The surface that the binder covered on its target, a bacterial reactive intermediate/imine deaminase, was formed by helices and their adjoining loops, with nonpolar side chains lying among charged and polar ones. The binder was a 64-residue minibinder. All structures were computed, and so was every verdict on whether a change strengthened, weakened or preserved binding; nothing was measured.

Target sequence: MKKIINSSDAPSAIGTYSQAVLADKFLYISGQIPLEPSSMKLVEGVDNQIRKVFQNISAILKEAEMDFSNIIKLNILLDDLENFSLVNEIMSEIFIEPYPARAAYEVSKLPKNSSIEIETIAFKDSDN

Starting binder sequence: GRELVTFRMTRRQAKALRAKLARLTRANKYGSKDWKWYDYAWAKVAGAIFLAKGDTVVFSIYLR

Co-folded model of the target and the binder:
């Protein structure tokens, strides 16, 4: 059972992809970049970009009746690994033990010259 | 079913509540009924603080 998830509070899918796909209890969220949903413009500043990506992920989670606590895996793409410590600081605002699984790595270039992109997998517990 | 209650408070109040819920979560055995409710409540408050645009934080939780 596959369902397409689309939130108007996250950047629209403007290519050959869905914002997210719900397959049974697993939500696969396309890589989010720090675009403001209404303007589709990149927010300025690395701190703001990290926060905006999580805000966009949150909007998509909400459409699937989930929240940050349902996240089980994050793939974090950075244009500069020096920003990884800032990602950790911001993640500590929205996650508590047990933390989601995570990978982080540096890439040569991200869409729209973003400093960060995050691909997310979430899981809907049977109790919720 | 359980009642969903909406809370409205300042950012400062919400941060204090988040800290208290973290302590309550840690004070209970992982996976216990109380741990699960405190963990759930913490996540709702933390997410609301993170998403709030101003000094007012709004969130809803099911009472245990």
């Amino acid at each position: 059972m596959k369902k397409i998830i689309n939130s108007s509070d996250a950047p629209s899918a403007i290519g050959t992809y869905s914002q997210a796909v719900l397959a049974d209890k697993f939500l696969y969220i396309s890589g989010q970049i720090p675009l403001e949903p209404s303007s589709m413009k990149l927010v300025e500043g690395v701190d703001n970009q990290i926060r905006k990506v999580f805000q966009n992920i949150s909007a998509i989670l909400k459409e699937a009746e989930m929240d940050f606590s349902n996240i089980i895996k994050l793939n974090i793409l950075l244009d500069d690994l020096e920003n990884f410590s800032l990602v950790n600081e911001i993640m500590s605002e929205i996650f508590i033990e047990p933390y989601p699984a995570r990978a982080a790595y540096e890439v040569s270039k991200l869409p729209k010259n973003s400093s960060i992109e995050i691909e997310t997998i979430a899981f809907k517990d049977s109790d919720n | 079913g359980r009642e969903l209650v909406t809370f409205r408070m300042t950012r400062r109040q919400a941060k204090a509540l988040r800290a208290k819920l973290a302590r309550l979560t840690r004070a209970n055995k992982y996976g216990s009924k109380d741990w699960k409710w405190y963990d759930y409540a913490w996540a709702k408050v933390a997410g609301a603080i993170f998403l709030a645009k101003g000094d007012t934080v709004v969130f809803s939780i099911y009472l245990r």

In the starting model, the binder's second helix made most of the contacts. Its F50 lay against target R51, F54, F68, I90 and I94, its L51 against Q55 and S58, and its W42 along I94, F95 and I96, while its K44 formed a salt bridge with D67. Binder Y30 and W35 rested on target P98, and binder R18 donated a hydrogen bond to the backbone of E93. Each variant was made from the best design so far, the incumbent, and compared with it. All mutations were in the binder.

The F50I variant seemed, by prediction, to bind much less strongly than the starting design. Phenylalanine on the second helix had lain among target F54, F68, I90 and I94, whereas with isoleucine no reliable complex could be modelled. Hydrophobicity alone was apparently insufficient: a short, branched side chain could not stand in for the broad ring.

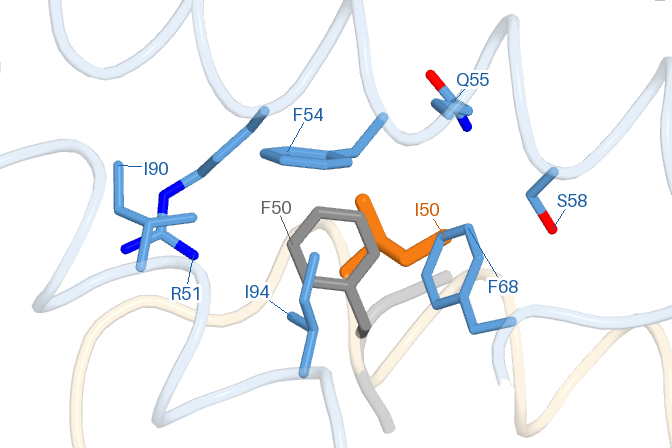
F50I with target R51, F54, Q55, S58, F68, I90 and I94; in the close-ups the old side chain is gray, the new one orange and the target's residues blue. The close-ups each come from a single predicted structure, whose polar contacts are dashed; the text counts only contacts that most of the models share.

When T25V was assessed, its predicted binding was far stronger than the incumbent's. Threonine, on the first helix, had made no lasting contact, but valine packed against target I96. The two side chains have nearly the same shape, so replacing a hydroxyl with a methyl probably gave the isoleucine a more suitable nonpolar neighbour. T25V was carried forward.

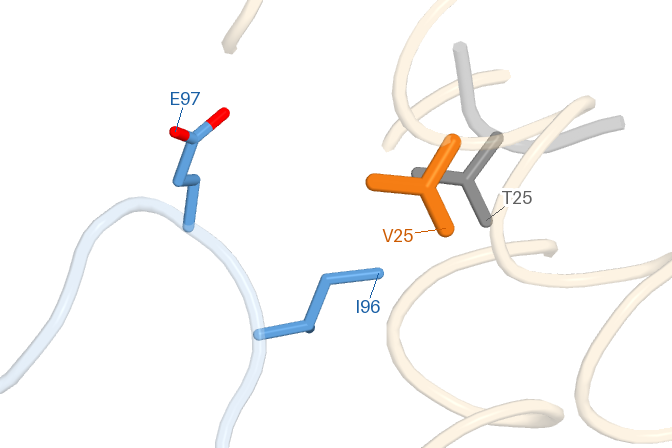
T25V beside target I96 and E97.

In predicted binding, F50L was severely impaired. Leucine kept contact with target R51, F54, F68 and I94 but lost I90. It also touched Q55, to which its backbone formed a hydrogen bond, and binder R26 gained a salt bridge with target E97. These additions did not compensate, suggesting that aromatic packing here mattered more than extra polar contacts.

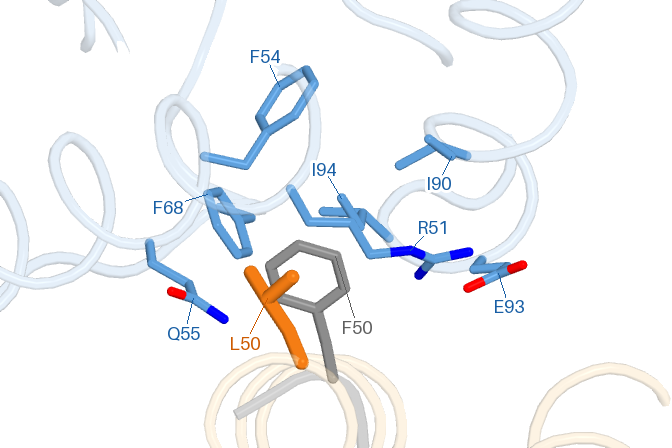
F50L with target R51, F54, Q55, F68, I90, E93 and I94.

For F50T, the computation flagged a large loss of affinity. The ring's contacts around target F54 and F68 gave way to a model with no dependable placement of the binder. Small and partly polar, threonine presumably left this greasy patch poorly covered.

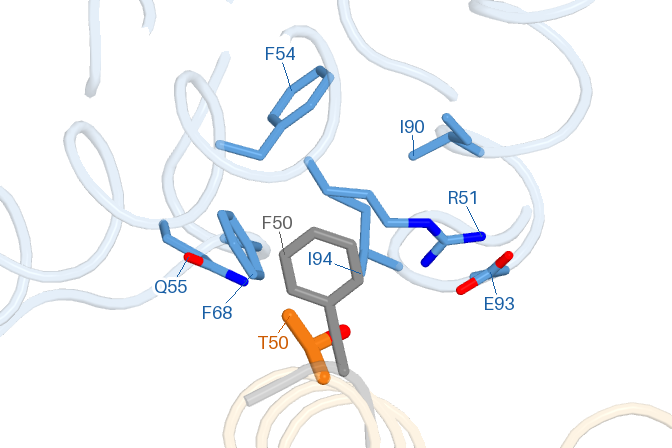
F50T laid onto the earlier design's pose, with target R51, F54, Q55, F68, I90, E93 and I94.

It appeared from the model that W42N bound far more weakly than the incumbent. The tryptophan had stretched from the second helix across target I94, F95 and I96; with asparagine, the binder's position became uncertain. A small amide offers little of the indole's flat, nonpolar surface, which likely explained the loss.

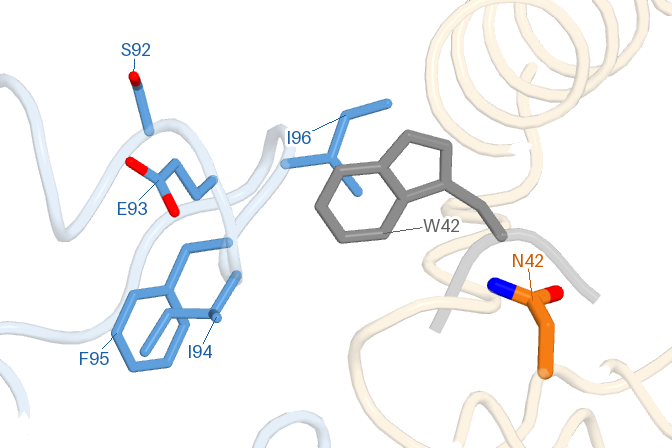
W42N laid onto the earlier design's pose, with target S92, E93, I94, F95 and I96.

The assessment of A46I predicted much weaker binding. Alanine, one helical turn from binder W42, had only grazed target E93 and I94, and isoleucine yielded no trustworthy arrangement of the two chains. The light contact may have marked a close fit, with no space to spare.

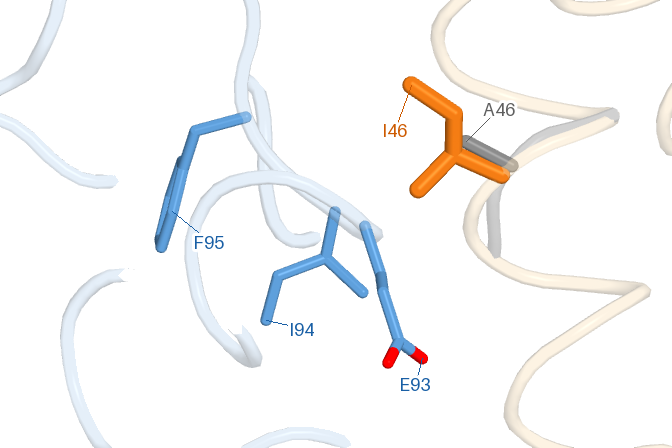
A46I laid onto the earlier design's pose, with target E93, I94 and F95.

Binding by A22W was predicted to be greatly impaired. This alanine, on the first helix, had just brushed target I96, and the tryptophan variant could not be placed with confidence. The indole was probably too bulky, although whether it crowded the target or the binder's own fold remained open.

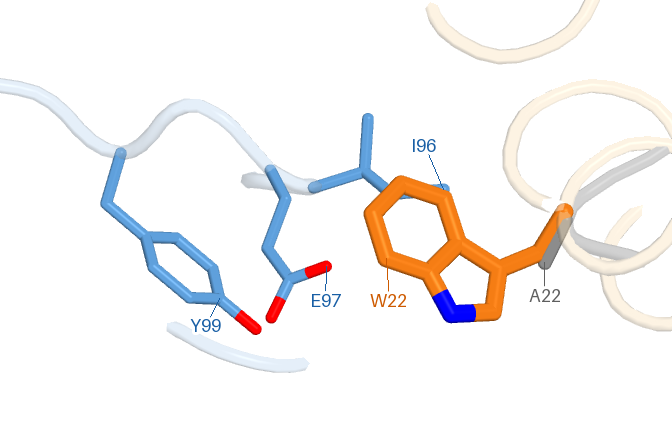
A22W laid onto the earlier design's pose, with target I96, E97 and Y99.

G47E registered as a predicted gain in affinity. Glycine had made no persistent contact from the second helix, whereas glutamate packed on target F68. Elsewhere, binder R26 gained a salt bridge to target E97, and binder F50 lost contact with I90. Glutamate's methylene groups can lie against a ring while its charge stays exposed, and it favors a helix more than glycine does; either could have helped. G47E joined T25V in the incumbent.

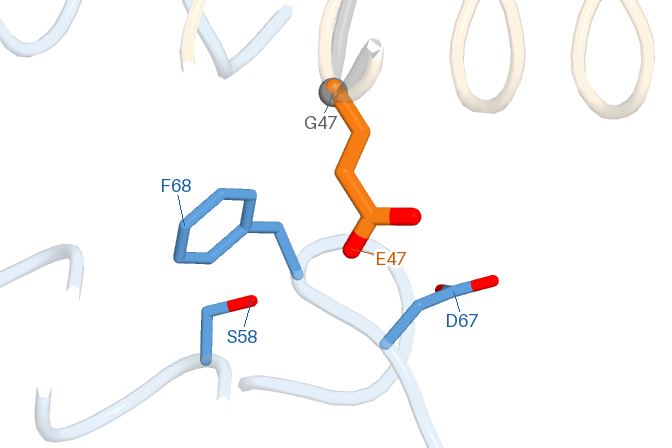
G47E with target S58, D67 and F68.

The Y30I variant seemed to bind about as strongly as the incumbent in the prediction. Tyrosine, in a binder loop, had packed on target P98, which isoleucine scarcely reached. Aromatic rings often pair well with proline, but this pairing was apparently dispensable, perhaps because binder W35 also lay there. Tyrosine was retained.

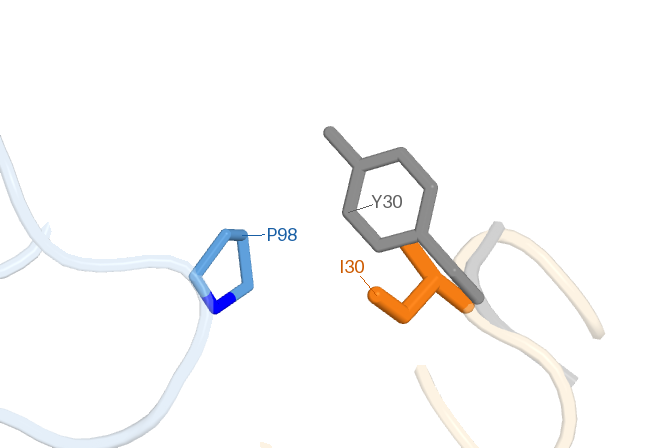
Y30I beside target P98.

On assessment, A46H was expected to bind far less strongly. Where alanine had lightly met target E93 and I94, histidine left the complex without a credible model. That an aliphatic side chain and a polar ring fared equally badly pointed to size as the constraint.

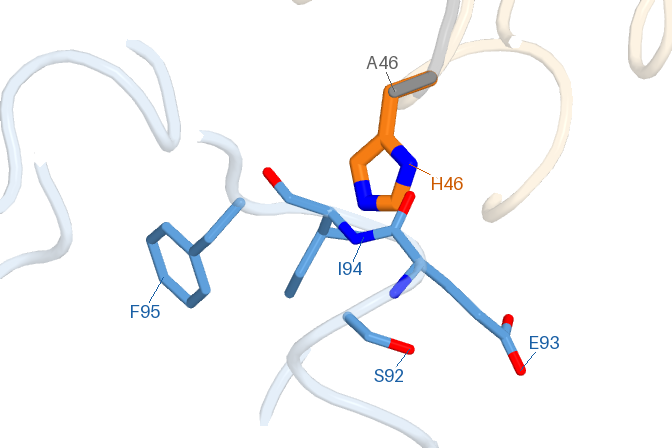
A46H laid onto the earlier design's pose, with target S92, E93, I94 and F95.

As for L4K, predicted binding was essentially unchanged. Neither leucine nor lysine, on the binder's first strand, made sustained contact with the target, so the added charge presumably had nothing to act on. The mutation was not kept.

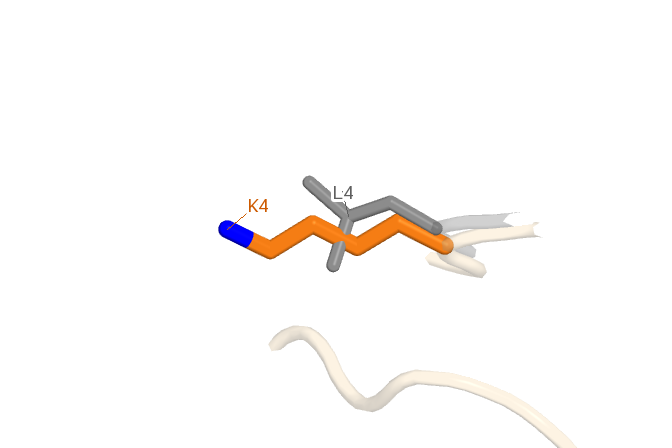
L4K, with no target residue close enough to be drawn.

The computed signal for A43Y was a gain in affinity. Alanine on the second helix had hardly touched target S69. Tyrosine packed against F68, S69, F95 and I96 and formed a hydrogen bond to the I96 backbone, while binder F50 added contact with target Q55. Its ring apparently filled vacant space along nonpolar residues and delivered a hydroxyl to a polar partner. A43Y was added to the incumbent.

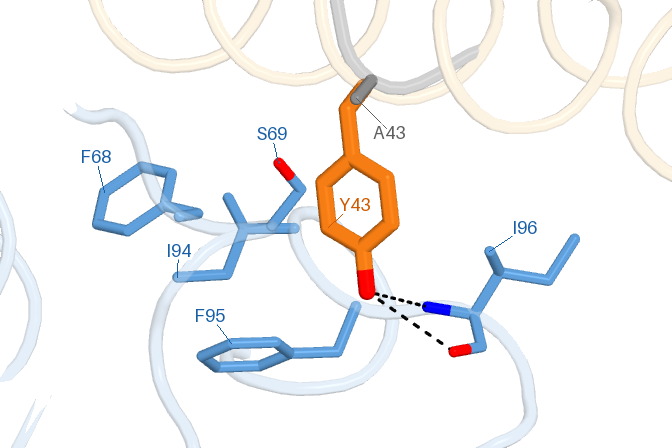
A43Y with target F68, S69, I94, F95 and I96.

It seemed from the calculation that E47D bound much less strongly. In the incumbent, the glutamate both lay on target F68 and formed a hydrogen bond with S58; aspartate gave no convincing complex. Charge was conserved, so shorter reach was a likely cause. Since even glycine had supported a complex, aspartate may also have done harm by holding its carboxylate too near the nonpolar surface.

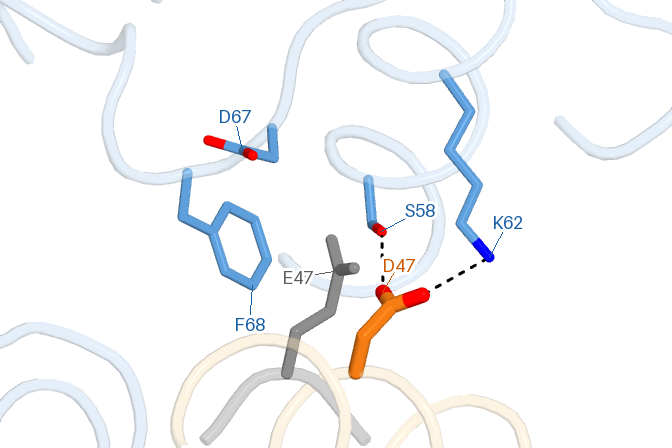
E47D with target S58, K62, D67 and F68.

When binding was evaluated for D39N, it was predicted to match the incumbent's, near enough. Aspartate and asparagine alike only skimmed target I96 and E97 from the second helix. Removing a negative charge near E97 might have relieved repulsion, but the contact was perhaps too slight to matter. Aspartate stayed.

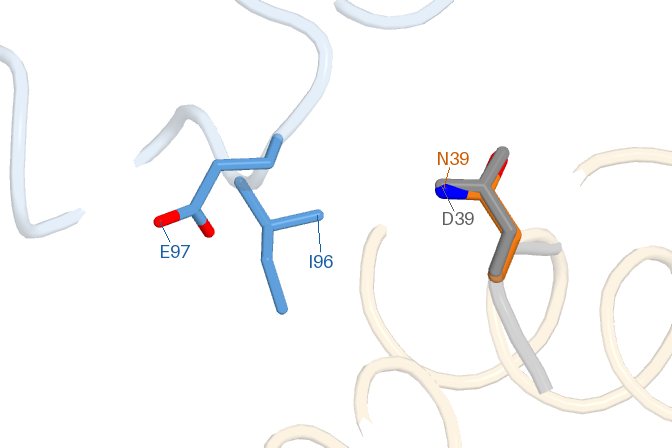
D39N beside target I96 and E97.

In terms of modelled binding, Y43D was badly impaired. Tyrosine's packing on target F68, S69, F95 and I96, and its backbone hydrogen bond, were replaced by an unresolved binding mode. Aspartate probably both lacked the reach and brought a charge into largely nonpolar surroundings.

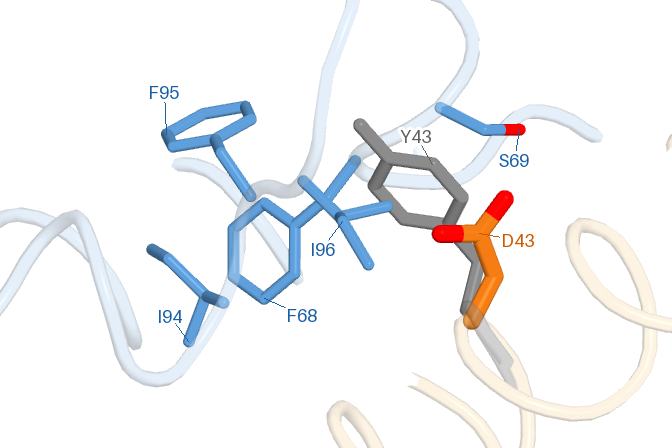
Y43D with target F68, S69, I94, F95 and I96.

Y43I was flagged for a steep fall in predicted affinity. Isoleucine packed only on target S69, giving up F68, F95 and I96 along with the hydrogen bond, and binder K44 lost its salt bridge to target D67. A nonpolar side chain was therefore not enough; the site appeared to reward tyrosine's length and flat shape, though the separate worth of its hydroxyl was not tested.

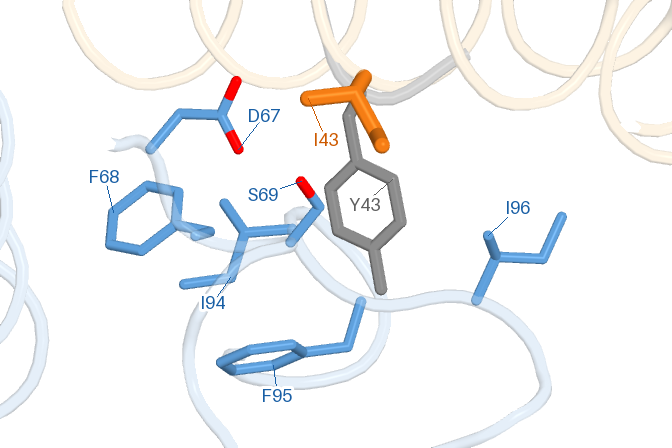
Y43I with target D67, F68, S69, I94, F95 and I96.

The best design overall was T25V/A43Y/G47E. It was predicted to bind far more strongly than the starting design, through a confidently modelled interface that also included a salt bridge from binder K36 to target D127.

Final binder sequence: GRELVTFRMTRRQAKALRAKLARLVRANKYGSKDWKWYDYAWYKVAEAIFLAKGDTVVFSIYLR

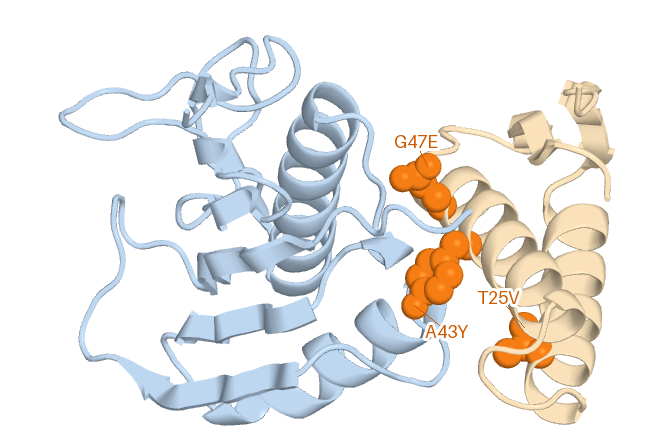
The whole final complex, with the target pale blue, the binder pale orange and the side chains that differ from the start as orange spheres.

The predictions favored a binder that laid aromatic side chains from one helix over the target's nonpolar patch: phenylalanine at binder position 50 against F54, F68 and I94, tryptophan at 42 along I94 to I96, and tyrosine at 43, reaching F68, F95 and the I96 backbone. Around these, they preferred valine at 25 against target I96 and glutamate at 47, long enough to meet both F68 and S58. Salt bridges to target D67 and D127 and a hydrogen bond to the E93 backbone accompanied this core, but were not probed directly. Binder positions 4, 30 and 39 tolerated the substitutions tried.

The predictions argued against smaller or aliphatic replacements for the core aromatics, aspartate at binder positions 43 and 47, and bulk in place of the alanines at 22 and 46. A lightly touching alanine could thus mark either room to grow, as at 43, or a fit that was best left alone.